Engineer: The target is the endoribonuclease YbeY from Acidobacteriota: MAGKLKVAVRWQGRALPGVTQRLRAVGIAALQRAGAEEGELSVLLCDDRTMELLNRHFRHKPKPTDVLSFPAHDRLPTGTVHLGDVAISLETAARQAEAAGHSLERELCLLLIHGALHVCGFDHEQDQGEMEALEAQLREELL

The starting nanobody, numbered sequentially along its chain: QVQLQESGGGLVQPGGSLRLSCAASGTTGPLGNAGWYRQAPGKERELVASIYAIGTISYAESVEGRFTISRDNVKNTLYLQMNSLKPEDTAMYYCRDRSRDSWGQGTQVTVSS

Backbone model:
Amino acid sequence: MAGKLKVAVRWQGRALPGVTQRLRAVGIAALQRAGAEEGELSVLLCDDRTMELLNRHFRHKPKPTDVLSFPAHDRLPTGTVHLGDVAISLETAARQAEAAGHSLERELCLLLIHGALHVCGFDHEQDQGEMEALEAQLREELL
Amino acid sequence: QVQLQESGGGLVQPGGSLRLSCAASGTTGPLGNAGWYRQAPGKERELVASIYAIGTISYAESVEGRFTISRDNVKNTLYLQMNSLKPEDTAMYYCRDRSRDSWGQGTQVTVSS
Repeated sequence: MAGKLKVAVRWQGRALPGVTQRLRAVGIAALQRAGAEEGELSVLLCDDRTMELLNRHFRHKPKPTDVLSFPAHDRLPTGTVHLGDVAISLETAARQAEAAGHSLERELCLLLIHGALHVCGFDHEQDQGEMEALEAQLREELL
Repeated sequence: QVQLQESGGGLVQPGGSLRLSCAASGTTGPLGNAGWYRQAPGKERELVASIYAIGTISYAESVEGRFTISRDNVKNTLYLQMNSLKPEDTAMYYCRDRSRDSWGQGTQVTVSS
């Protein structure tokens, strides 16, 4: 089958029941809509301490510390493509979900969509609204 | 602009060890997505080890179990520990900042009796 996309989800702590499969499906859909044809996105669900260390060490532009994205697009020695990495803070996501009045699962999916689009080169600070429009479409279709 | 400088190469006997260093300088932060490549005479440059921001590491099959990539974010330095070296490991070794597509000038590793 041509065009294989994979989302590998890793939990720093105890995984939430059923959420890993939902995140994989949502992430794959986001990657497809962003134009990726093959490759693996690595996702880490972590705590605020880990997120702070990642943010400090890699000094990405100031943005919410709920999600960090690290594009790569490298062909590995195995022949597979590493699209990049997304780290999501469970603790920050939980606070944001409560403030927004929706489930933690929904918030995690929203943050994953956001991070996946950044890995694929979308940048809402430098575009004409393309990223926001695509996020809205994915939210409506998948969430 | 990031500048990368490799060191630690040299001549070593089969079965020996070397530790390569890649110092990054400039106004940039730590090497988040980085790797070591090698090129033997007459061959294409190949990726031997990668390290990514969230700690994921990948090795070429030919070096897995023998080589270890690591990163020191305080010194802004990438390392490659090479153990159980073989004549086939003889090559010029380069570090690369994959995010900026920047390369060092290389350090020669020669494994010979």

Analyst: Nothing here is measured; all structures and effects on binding are computed predictions.

Engineer: For the first trial, would N33D+Y52R improve the starting binder?

Analyst: Probably not; predicted binding looks unchanged, so the starting design remains our template. In CDR2, Y52 rests against the target's A72 and H82. Arginine keeps H82 and trades A72 for a salt bridge to target D85. Position 33, in CDR1, only grazes the target either way. Gains and losses may cancel, but the pair can't be separated.

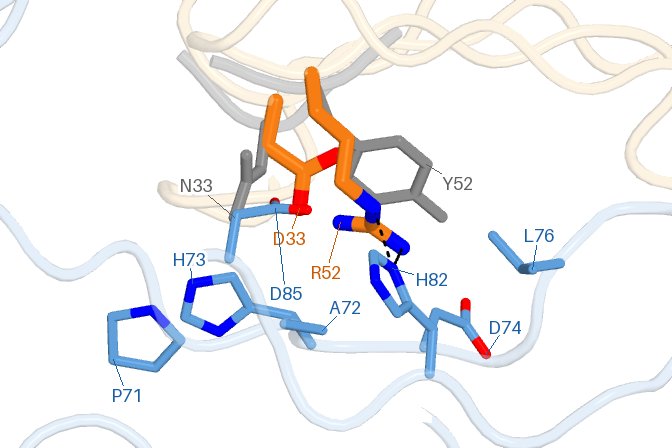
N33D+Y52R near target A72, H82 and D85, with old side chains gray, new ones orange and target residues blue. Each close-up shows one of several predicted models, with close polar atoms joined by dashes; some don't hold up in repeat predictions, and the text doesn't count them.

Engineer: Could you say whether I54E+R98N is favourable?

Analyst: No, it is predicted to be strongly unfavourable, with no reliable pose. I54 in CDR2 lies against target S42, L44, F70 and D85, while R98 in CDR3 forms a salt bridge with target D74. Glutamate would put charge in a partly greasy, acidic site, and asparagine can't form a salt bridge. Either could be responsible.

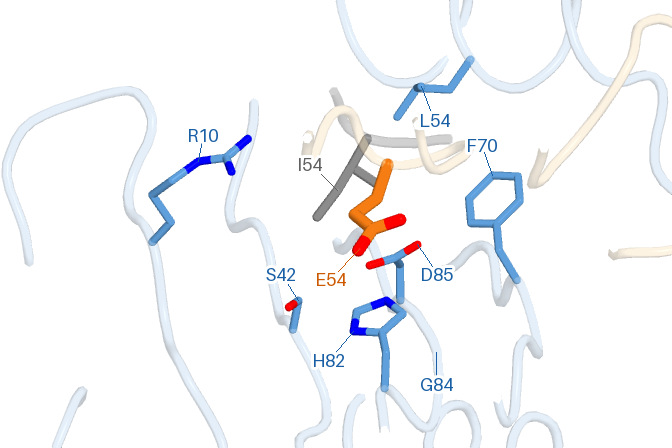
I54E laid onto the earlier design's pose, near target R10, S42, F70 and D85.

Engineer: True or false: I54V alone would boost affinity.

Analyst: False; predicted affinity goes down. Valine keeps the backbone hydrogen bond to target R10 and still meets L44, F70 and D85, but loses S42. One carbon shorter, it probably fills the site less well, and a new hydrogen bond from binder N33 to target D74 doesn't compensate.

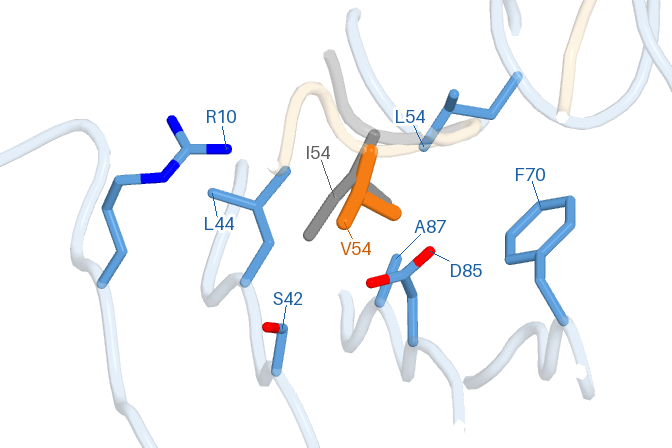
I54V among target R10, S42, L44, F70 and D85.

Engineer: Would P30N make the binder better?

Analyst: Probably, yes; it is predicted to bind better and becomes the template. In CDR1, proline leans on the target's helical H57 and F58. Asparagine instead hydrogen-bonds to the H57 backbone, which proline's side chain can't do. CDR2 may contribute too: Y52 gains target D74, S58 gains L76, and the I54 backbone bonds to D85.

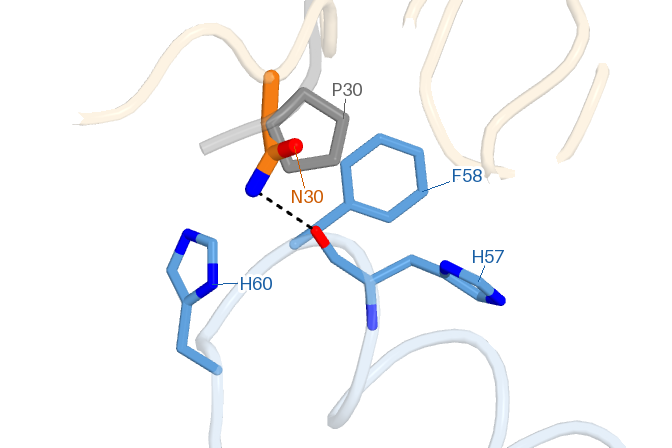
P30N beside target H57, F58 and H60.

Engineer: Is Y59F a favourable change?

Analyst: It is neutral in the predictions, and isn't kept. This CDR2 tyrosine only brushes target P77, and phenylalanine brushes P77 and T78. The hydroxyl seems to do little for the interface.

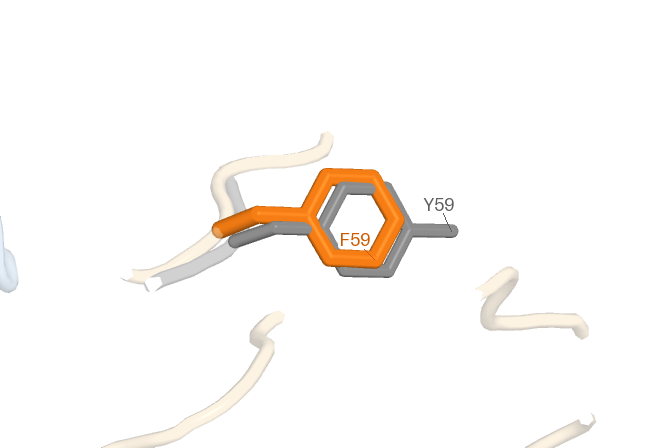
Y59F, with no target residue close enough to be drawn.

Engineer: True or false: S50Q would raise affinity.

Analyst: False; modelled affinity falls. Serine in CDR2 skims target L76, whereas glutamine skims D74. Meanwhile binder Y52 loses L76, and I54 loses its backbone bond to D85. The longer side chain may unsettle its neighbours while gaining little itself.

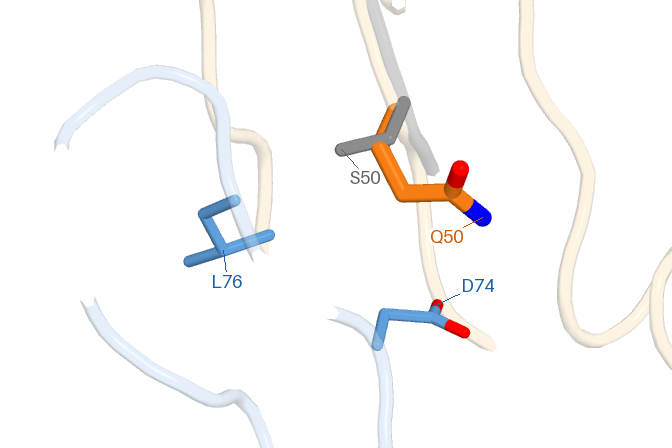
S50Q near target D74 and L76.

Engineer: Would S99D improve the binder?

Analyst: Probably not; the prediction is about level, so serine stays. Neither residue at this CDR3 position makes lasting contact with the target. Elsewhere, binder T56 takes over from the I54 backbone in hydrogen-bonding to target D85, apparently an even exchange.

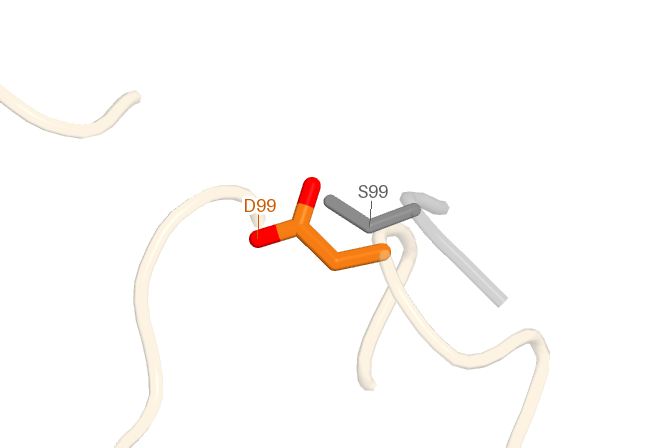
S99D, with no target residue near enough to show.

Engineer: Could you say whether A53G helps binding?

Analyst: No, it is predicted to be much worse, and the complex can't be placed with confidence. The CDR2 alanine nestles against target F58 and F70 while its backbone bonds to D85. Glycine removes the methyl group and makes the backbone more flexible, so it plausibly weakens both interactions.

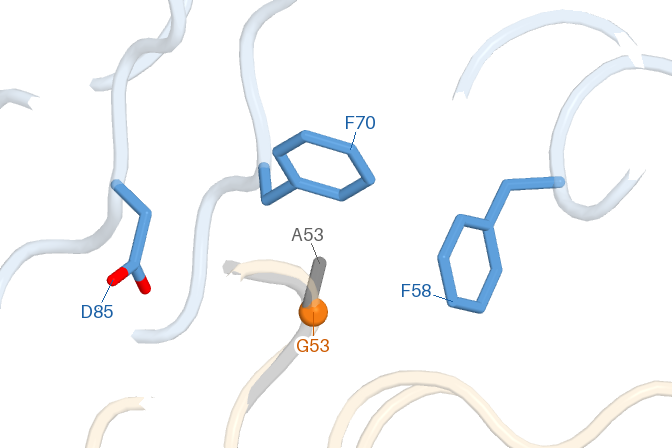
A53G beside target F58, F70 and D85.

Engineer: True or false: R98L would boost affinity.

Analyst: False; computed affinity drops. Leucine touches target A72 and D74 but gives up the salt bridge with D74. Binder N33 and Y37 gain hydrogen bonds, yet Y52 loses target A72, D74 and L76. That suggests arginine both answers the acidic residue and helps keep Y52 seated.

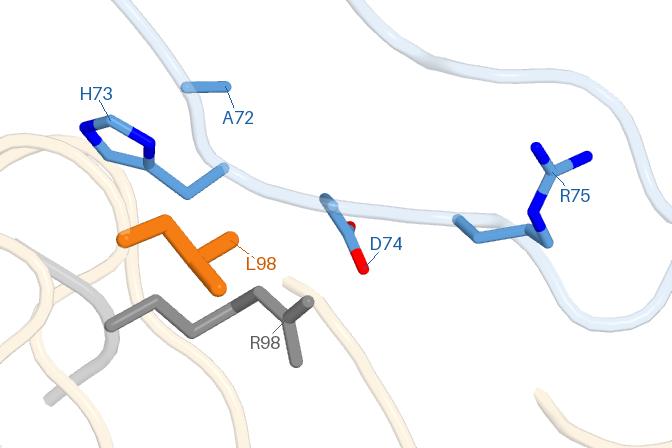
R98L near target A72, D74 and R75.

Engineer: Would N33T make a better binder?

Analyst: Probably not; predicted binding looks worse. In this template, N33 hydrogen-bonds to the backbone of target P71. Threonine makes no lasting contact, and the binder's I54 backbone loses D85. The shorter, branched side chain probably can't reach as the amide does.

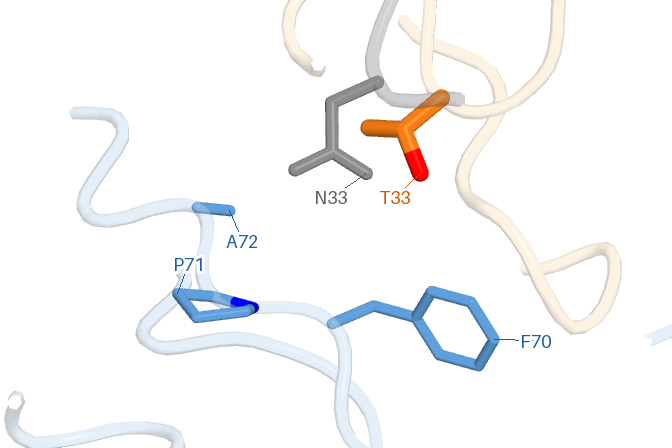
N33T near target F70, P71 and A72.

Engineer: Is N33E favourable?

Analyst: No, it is predicted to be unfavourable. Glutamate loses the bond to target P71 and brings negative charge close to target D85, so repulsion is a likely cost. The shorter aspartate only grazed H73, but it came paired with Y52R on an earlier template, so this isn't a verdict on every acid here.

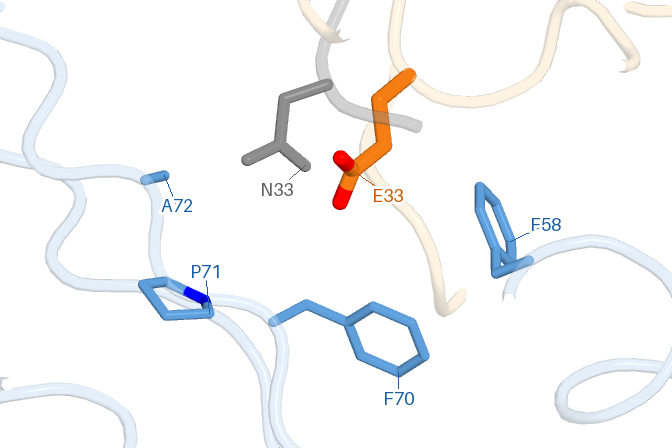
N33E near target F58, F70, P71 and A72.

Engineer: True or false: G32I would increase affinity.

Analyst: True, predicted affinity goes up, and this becomes the template. Glycine in CDR1 hardly reaches target F58, while isoleucine settles against both F58 and F70. Covering those aromatic rings with a side chain seems to outweigh losing the hydrogen bonds from binder N30 to H57 and from I54 to D85.

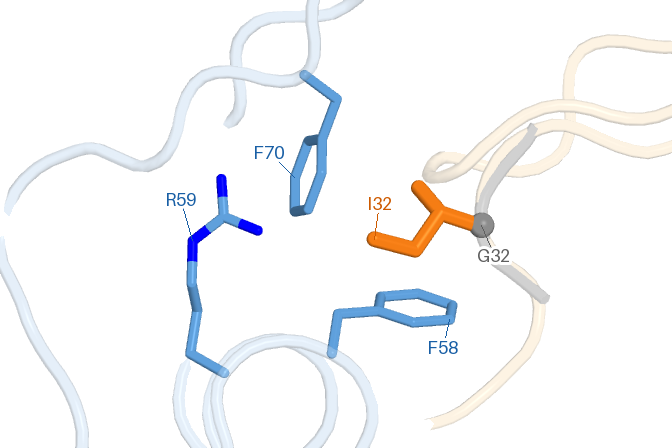
G32I beside target F58, R59 and F70.

Engineer: Would I32E+Y59H make the binder better?

Analyst: Probably, yes; the pair is predicted to improve binding, and both enter the template. Glutamate keeps target F58, gives up F70 and forms a salt bridge with target R59. Binder H59 only skims P77 and T78, as tyrosine did. Binder N33 switches its hydrogen bond from P71 to D74, A53 gains F58 and I54 regains D85, while G29 loses its bond to H60 and N30 leaves H57. The salt bridge is a plausible cause, but neither replacement is tested alone.

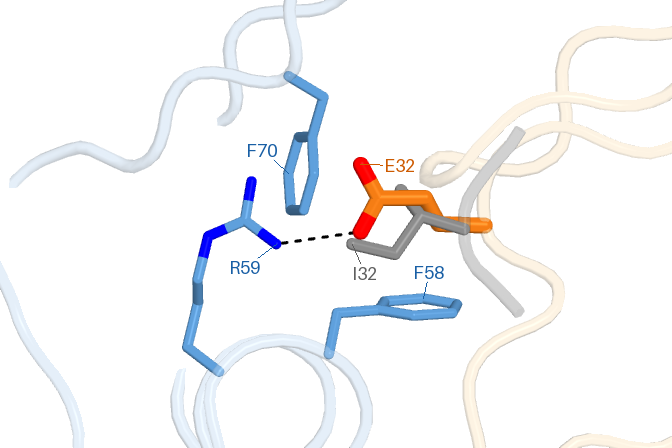
I32E, from the I32E+Y59H pair, beside target F58, R59 and F70.

Engineer: Could you say whether T28N is favourable?

Analyst: It is neutral by prediction, so the template stands. Threonine in CDR1 rests against target H60, and asparagine hydrogen-bonds to it instead. Binder N30 also bonds to the H57 backbone again and E32 reaches F70, yet these additions bring no clear gain.

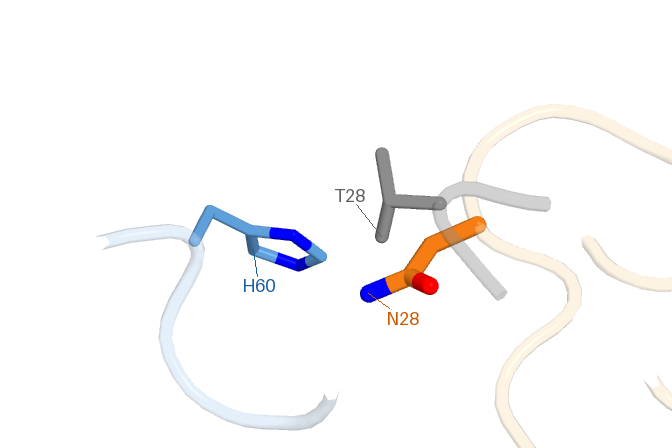
T28N next to target H60.

Engineer: True or false: I54L would boost affinity.

Analyst: False; predicted affinity declines. Leucine keeps target R10, L44 and F70 and reaches A87 and the target's own L54, but loses S42, V43 and the backbone bond to D85. Binder A53 also loses its bond to D85, while L47 and S58 slip from target L76 and P77, respectively. With valine also worse, the site seems to need isoleucine's length and branching together.

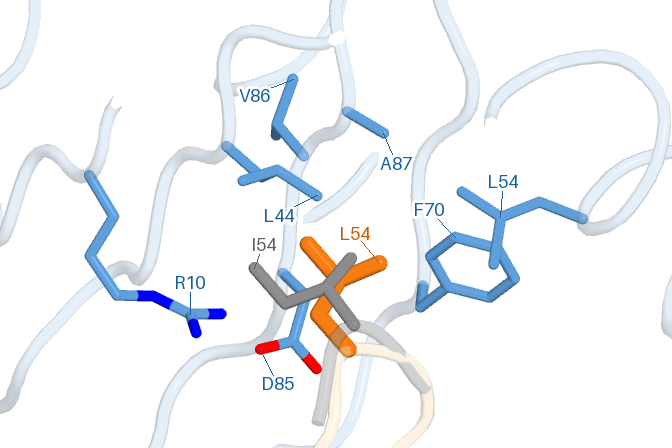
Binder I54L among target R10, L44, L54, F70, D85 and A87.

Engineer: Would L31I improve things?

Analyst: Probably not; modelled binding looks unchanged, and leucine stays. Both CDR1 side chains merely graze target F58, so branching probably matters little here. Nearby, binder N30 regains H57, N33 switches from D74 back to P71, and I54 loses its bond to D85.

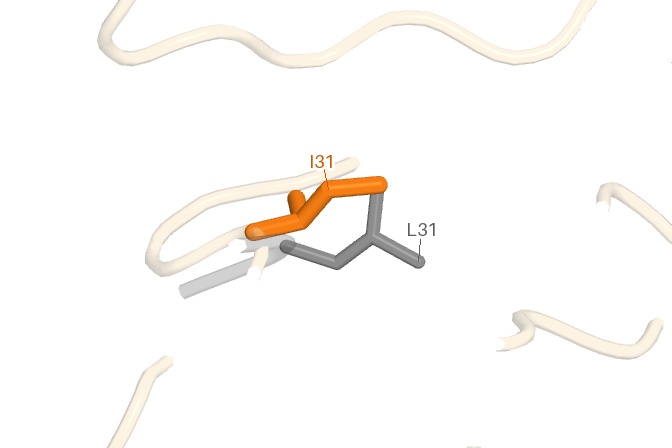
L31I, with no target residue within drawing distance.

Engineer: Is S58L a favourable change?

Analyst: No, it is predicted to be far worse. The small CDR2 serine fits against target L76 and P77, whereas leucine meets H82 and the whole pose shifts. Binder E32 loses its salt bridge to R59, N33 loses D74 and L47 loses P77. New contacts with target F58 and D74 don't make up for that. There is probably too little room for leucine against this loop.

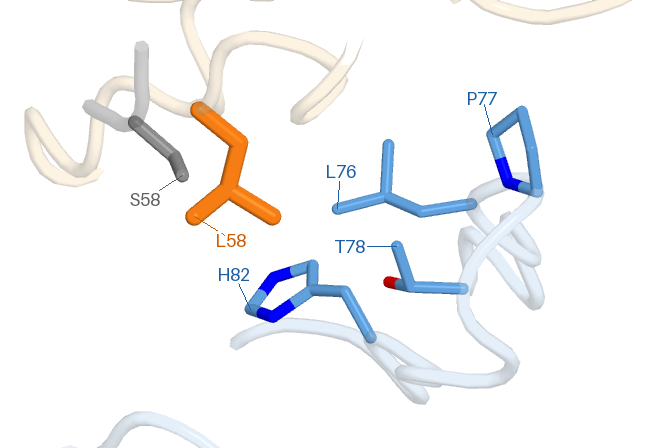
S58L near target L76, P77, T78 and H82.

Engineer: True or false: S99K would raise affinity.

Analyst: True, predicted affinity rises, and it becomes the template. Serine has no stable contact, and lysine sits near target R59, a like charge that would ordinarily be unhelpful. Binder N30 regains H57 and E32 regains F70, so the effect may be indirect, but the contacts don't really explain it.

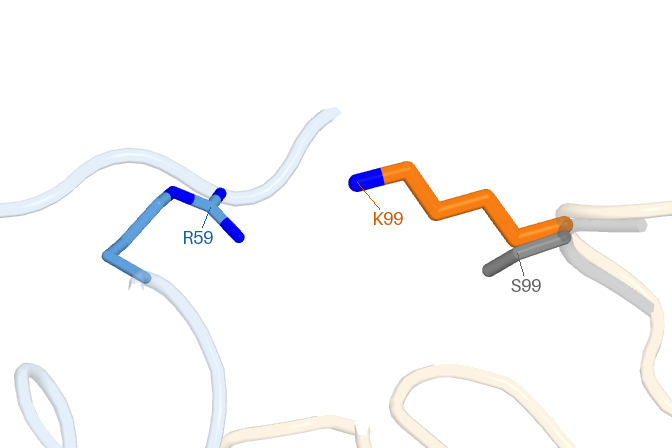
S99K near target R59.

Engineer: Which design comes out best overall?

Analyst: This one, carrying P30N+G32E+Y59H+S99K relative to the start. It is predicted to bind far better than the starting nanobody, with a confidently modelled interface.

Its sequence is: QVQLQESGGGLVQPGGSLRLSCAASGTTGNLENAGWYRQAPGKERELVASIYAIGTISHAESVEGRFTISRDNVKNTLYLQMNSLKPEDTAMYYCRDRKRDSWGQGTQVTVSS

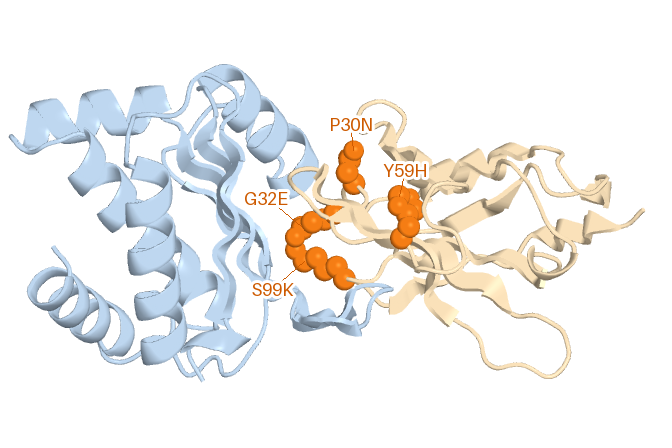
The whole final complex, with the target pale blue, the binder pale orange and side chains that differ from the start as orange spheres.

Engineer: What does this target want from a binder?

Analyst: The predictions favour a closely fitted CDR2. Alanine at binder position 53 meets target F58 and F70, isoleucine at 54 fills the site along S42, V43, L44 and F70, and their backbones hydrogen-bond to D85, with I54 also bonding to R10. Binder Y52 spans target A72, D74, L76 and H82, while small serines at 50 and 58 suit the surface around L76 and P77.

Around that core, they favour arginine at binder position 98 opposite target D74, and asparagines at 30, by target H57, and 33, by P71 or D74. Position 32 benefits from a side chain that reaches target F58; the best design uses glutamate, which also pairs with R59. Lysine at 99 is favoured for unclear reasons, while the conservative replacements at 28, 31 and 59 change little.

They argue against glycine at 53, even valine or leucine at 54, added bulk at 50 or 58, threonine or glutamate at 33, and trading the charge at 98 for leucine. New contacts tend not to help when they come at the expense of the CDR2 fit.